# Interface mutations in a minibinder against HdeA

Target, the acid stress chaperone HdeA from Burkholderiaceae: MKPSKILMVLVCLVAAQAASAQAKTVTPAKMTCADYVSVDEVYRPALVYWVAGVDKLGIKETDTMVVDTAHPAAETVAEACSKDPQTPFVSKVRSMIKAKKISLFQHS

Starting design, a 68-residue minibinder: SPNGLYRITEDEEKKILTIEGYKEGIEALKEFLRKTKSLSPKIINQIIEVLDAFGDKFPYMKIEVILN

In the starting complex, binder strand 3 paired with the target strand running from M65 to D68. Binder helix 2 lay across that strand and the target's helical residues V42, P45, A46 and Y49, while the following binder loop met target I59, K60 and E61. All structures and binding effects described here were computed, not measured.

## Strand 3 and the adjoining helix

Trial 1 combined T36->S in a binder loop with I66->K in strand 3, and predicted binding neither gained nor lost relative to the start. Neither residue at binder position 36 steadily touched the target. The lysine added packing against target V66 and kept the hydrogen bonds to target V67 and T69, which were made by its backbone. The start remained the running best.

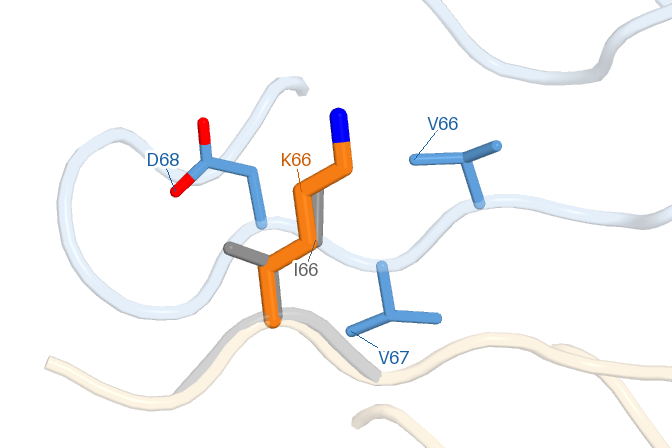
Binder I66->K beside target V66, V67 and D68, with the old side chain gray, the new one orange and target residues blue. Here and below, any dashes link polar atoms that lie close in one sampled model; some don't hold up in repeat predictions, and the text doesn't count them.

For trial 2, Q46->N in helix 2 with K62->L in strand 3, the predicted outcome was much worse binding. The shorter amide still rested on target V67, and the leucine kept the contacts with target T64 and M65. Binder K42 lost its salt bridge to target E75, but the mutated residues' own contacts did not explain so large a drop.

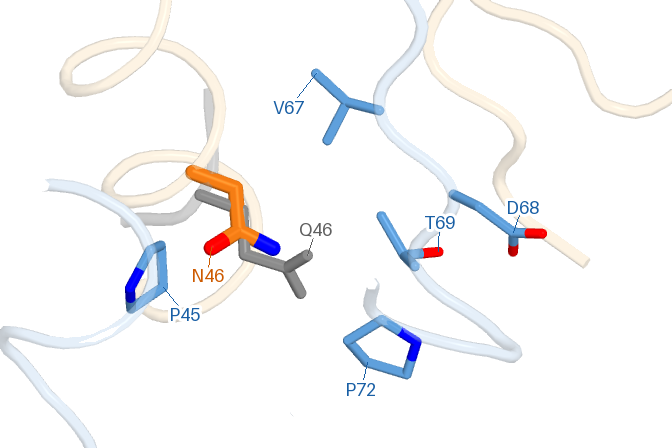
Binder Q46->N near target P45, V67 and T69.

The binding prediction for trial 3, V50->Y in helix 2 with E64->H in strand 3, was a loss. The tyrosine kept valine's contacts with target Y49 and M65, reached V67 and hydrogen-bonded to the target backbone at L104. However, binder Q46 lost target V67 and binder F54 lost target M65, suggesting that the ring crowded its neighbors. The histidine made the same contacts as the glutamate, though it could also have contributed.

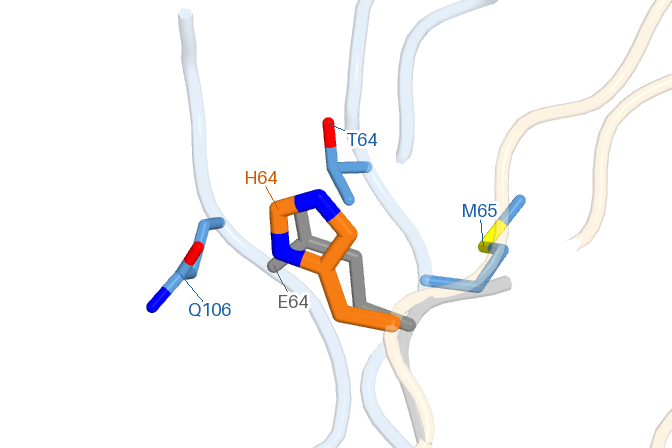
Binder E64->H near target T64, M65 and Q106.

Against the running best, the trial 4 variant, with K62->Y and E64->H in strand 3, lost on predicted affinity. Both rings lay against target T64, as the charged side chains had, and the backbone pairing held, leaving the loss unexplained. E64->H had now appeared in two losing variants, but never alone.

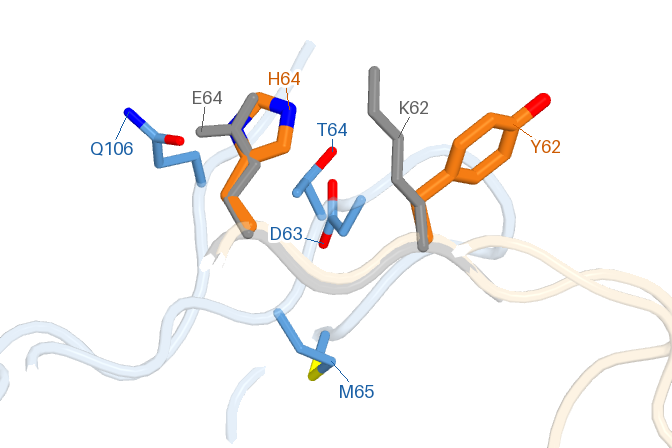
Binder K62->Y and E64->H near target D63, T64 and M65.

## The binder loops

Under Q46->D in helix 2 and F58->R in the following loop, the modelled affinity moved upward in trial 5. Phenylalanine had rested against target I59, K60 and E61, whereas arginine hydrogen-bonded to the backbone of target K60, E61 and D63 while still lying against E61. Its long side chain ends in a guanidinium group, which suits exposed backbone carbonyls. The aspartate touched target P45 in place of V67.

Elsewhere, binder F54 lost target Y49 and I59, and binder P59 lost target E61. The new hydrogen bonds may have outweighed these losses, although neither mutation was isolated. Both were carried forward.

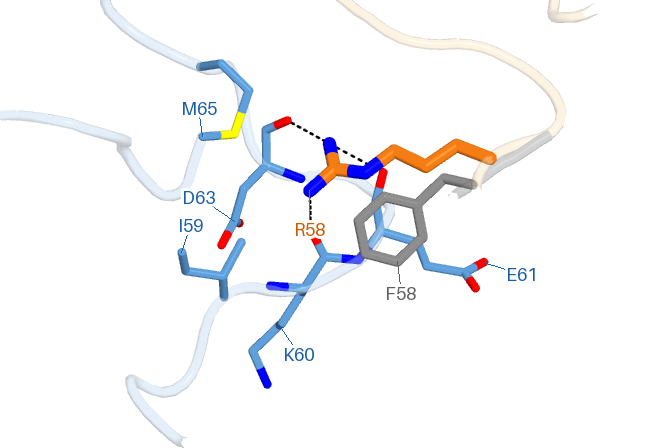
Binder F58->R beside target I59, K60, E61 and D63.

Trial 6 made the loop mutation T36->S alone, and its predicted binding outlook was neutral. The position again had no steady target contact. A backbone hydrogen bond appeared between binder D52 and target M1 without evident benefit, and the mutation was not kept.

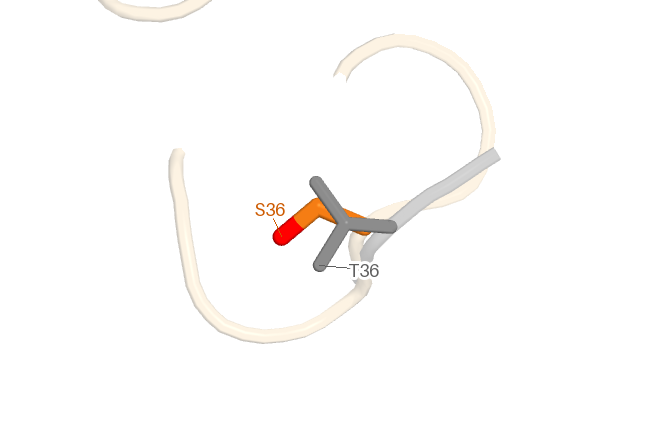
Binder T36->S, with no target residue close enough to draw.

Trial 7 combined E27->K in helix 1 with the loop mutations K57->E and R58->K, a large step backward in predicted binding. Reversing the charge at binder position 27 removed a salt bridge to target K2. Position 57 exchanged glancing contacts with target G53 and E61 for one with M1. Lysine at 58 bonded only to the backbone of target K60, plausibly because an amine cannot span the loop as guanidinium can. Binder F54 regained target Y49 and I59, but the trial 5 design remained the running best.

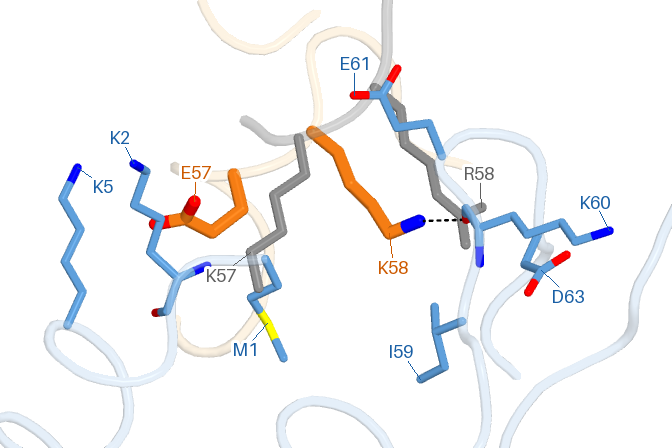
Binder K57->E and R58->K near target M1, K60, E61 and D63.

For trial 8, N45->L in helix 2 with R58->A in the loop, the predicted result was much weaker binding. Leucine gave up asparagine's hydrogen bond to the backbone of target V42 and found no steady contact in its place. Alanine still touched target E61 but could not reproduce arginine's hydrogen bonds. Either loss of a polar side chain could have been responsible.

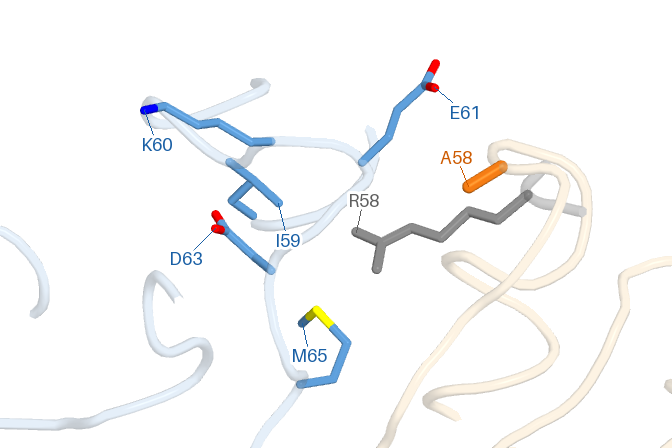
Binder R58->A beside target K60, E61 and D63.

## The helical face and the adjacent loop

The computed binding call for trial 9, K30->R in helix 1 with E49->I and F54->M in helix 2, was a gain. Binder K30 had sat close to the like-charged target K2, whereas the arginine had no steady contact, which may have eased repulsion. Isoleucine gave up the salt bridge to target K5 but added target Y49 to its contacts with P45 and A46, a largely nonpolar patch. The flexible methionine kept target G53 and M65 and released A52.

The binder also lost the K42 salt bridge to target E75 and the D46 contact with target P45. No single mutation could be credited, and all three were carried forward.

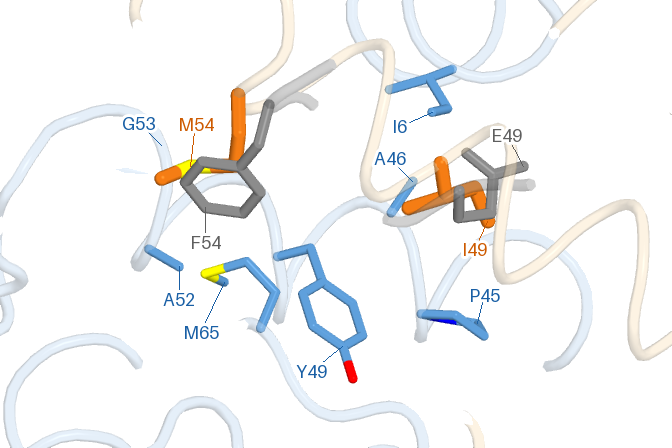
Binder E49->I and F54->M near target P45, A46, Y49, G53 and M65.

Against the new running best, the loop variant K57->Y in trial 10 lost on predicted affinity. In this background the lysine hydrogen-bonded to the backbone of target G53, whereas tyrosine only grazed target E61. Binder R58 also lost its bond to the backbone of target E61, so the ring may have both removed an anchor and disturbed its neighbor.

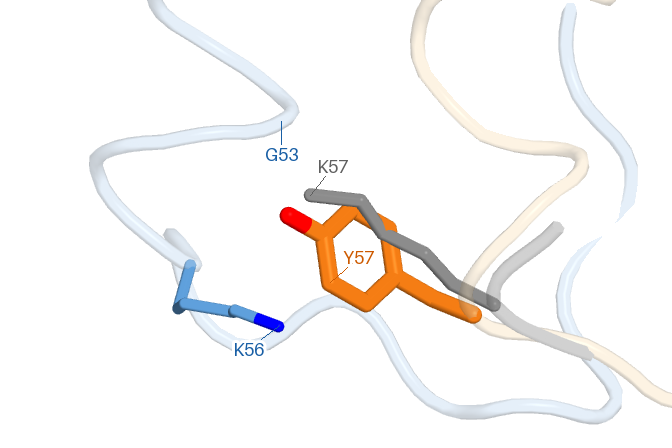
Binder K57->Y near target G53 and K56.

Under I49->A in helix 2, trial 11, the expected affinity rose. Alanine kept target P45 and A46 and no longer reached target Y49. Binder N45 formed its hydrogen bond to the backbone of target V42, and binder D46 gained contact with target P45 and V67. The small side chain probably let the helix settle more closely on the target. This variant became the running best.

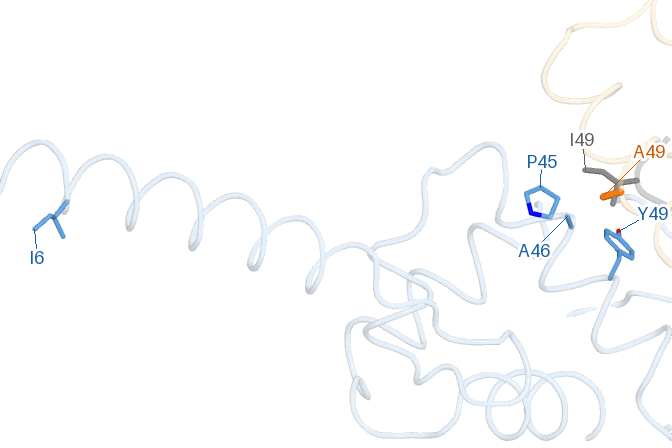
Binder I49->A facing target P45, A46 and Y49.

Trial 12 paired V50->L in helix 2 with R58->I in the loop, and the predicted binding outlook was strongly negative. Leucine touched target Y49 and M65 as valine had, but binder D46 lost target V67. Isoleucine lay against target E61 without arginine's hydrogen bonds. Added bulk under the helix and lost polar contacts were both plausible causes.

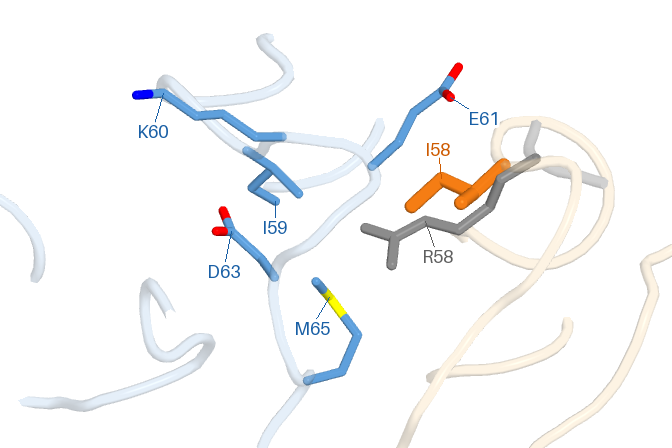
Binder R58->I beside target K60, E61 and D63.

## The strand pairing and its surroundings

In terms of predicted binding, K62->S in strand 3, trial 13, was neither a gain nor a loss. Serine retained lysine's contacts and added a hydrogen bond to target T64. That may have been offset by binder R58 losing its bond to target E61 and binder E64 losing contact with target T64. The mutation was not kept.

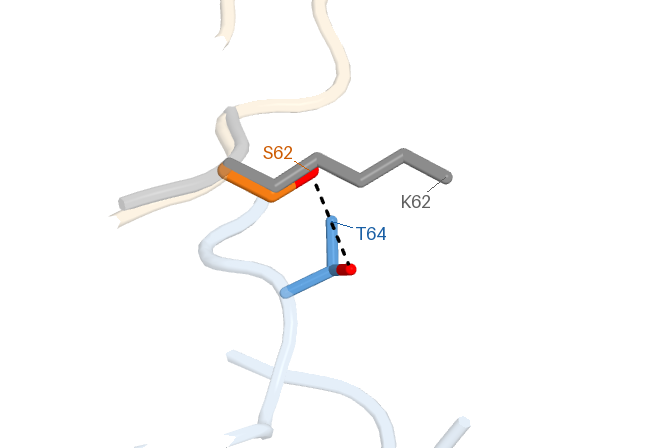
Binder K62->S next to target T64.

For trial 14, E64->L in strand 3, the computed finding was no change in binding. Leucine lacked glutamate's packing against target T64 but preserved the backbone bonds to target M65 and V67. The charge therefore seemed dispensable, and the running best stood.

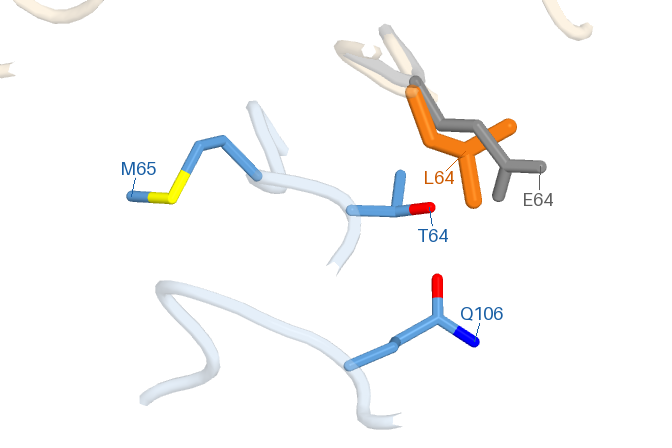
Binder E64->L near target T64, M65 and Q106.

The binding prediction for trial 15, D46->Q in helix 2 with R58->L in the loop, was no change. Glutamine touched target P45 and V67 as aspartate had, while leucine replaced arginine's hydrogen bonds with packing against target K60 and E61. Arginine was thus not essential in this combination. Leucine's fit or the glutamine may have compensated, and the earlier large losses could not be assigned to removal of arginine alone. Neither mutation was kept.

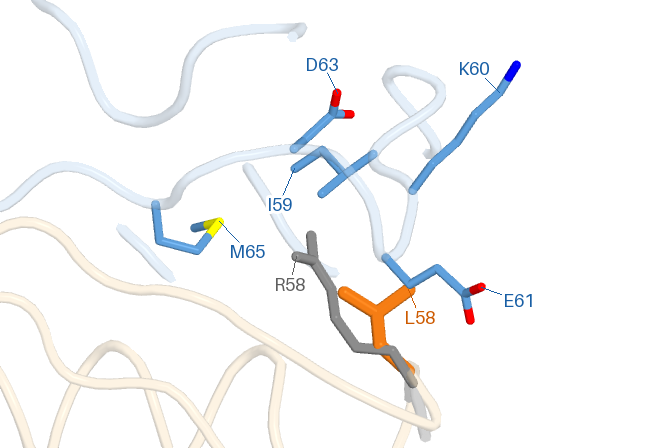
Binder R58->L beside target K60, E61 and D63.

Against the running best, the trial 16 variant, with Y22->T in strand 2 and V65->I and I66->K in strand 3, lost on modelled affinity. Binder position 22 had no steady target contact before or after. Valine had sat against target V67, but isoleucine only brushed V67 and T69. Lysine traded target D68 for V66 with its backbone bonds intact.

The binder gained a K42 salt bridge to target E41 and an N68 backbone bond to target T69, while its E64 lost target T64. Since I66->K had been tolerated in trial 1, poorer packing at position 65 or an effect of position 22 on the binder's fold seemed likelier causes.

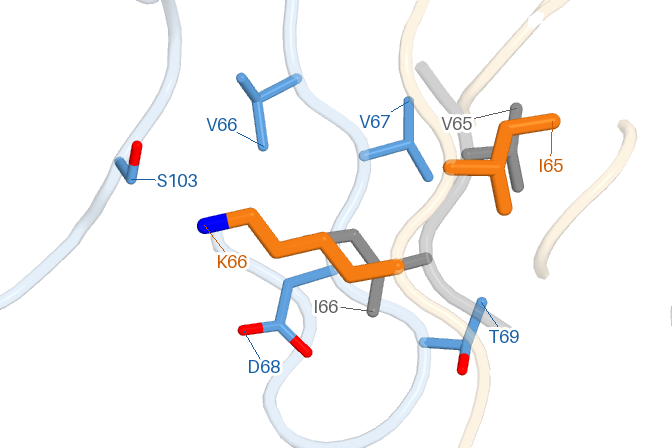
Binder V65->I and I66->K along target V66, V67, D68 and T69.

Under M54->L in helix 2, trial 17, the computed affinity did not appreciably move. Leucine, a nonpolar residue of similar size, kept methionine's contacts with target G53 and M65. Binder R58 lost its bond to the backbone of target E61 at no evident cost, and the running best was unchanged.

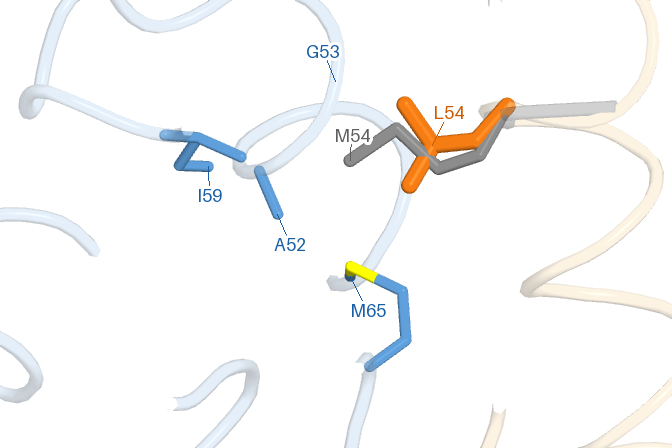
Binder M54->L near target A52, G53, I59 and M65.

## The whole interface

The best design overall came from trial 11 and was predicted to bind far better than the start, from which it differed by K30->R, Q46->D, E49->A, F54->M and F58->R.

Final design: SPNGLYRITEDEEKKILTIEGYKEGIEALREFLRKTKSLSPKIINDIIAVLDAMGDKRPYMKIEVILN

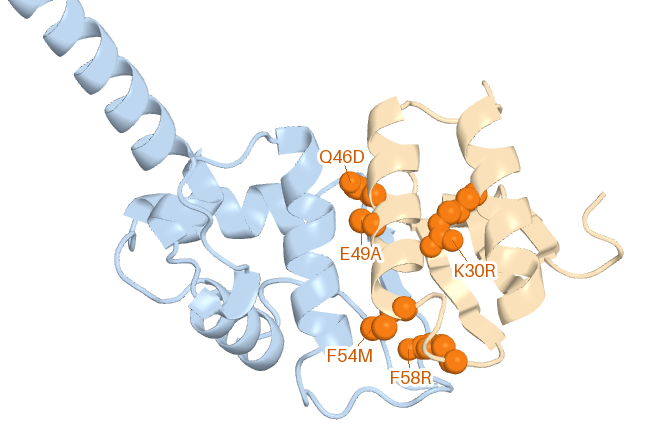
The final complex, with the target pale blue, the binder pale orange and side chains that differ from the start as orange spheres.

The predictions favored a binder strand that paired through the backbone of positions 62, 64 and 66 with target M65, V67 and T69. Serine at 62, leucine at 64 and lysine at 66 were tolerated. On helix 2, they favored alanine over isoleucine at 49, facing target P45 and A46, with binder N45 bonding to the backbone of target V42 and aspartate or glutamine at 46. Nonpolar packing came from valine at 50 against target Y49 and M65, and from methionine or leucine at 54 against target G53 and M65. In the binder loop, they favored lysine at 57 and arginine at 58 as hydrogen-bond donors to the target backbone, although leucine at 58 served about as well alongside glutamine at 46.

The clearest binder residues to avoid were tyrosine at 57 and isoleucine in place of alanine at 49. Because they were tested only in combination, there was weaker evidence against leucine at 45, asparagine at 46, larger residues at 50 or 65, lysine, alanine or isoleucine at 58, leucine or tyrosine at 62, and histidine at 64.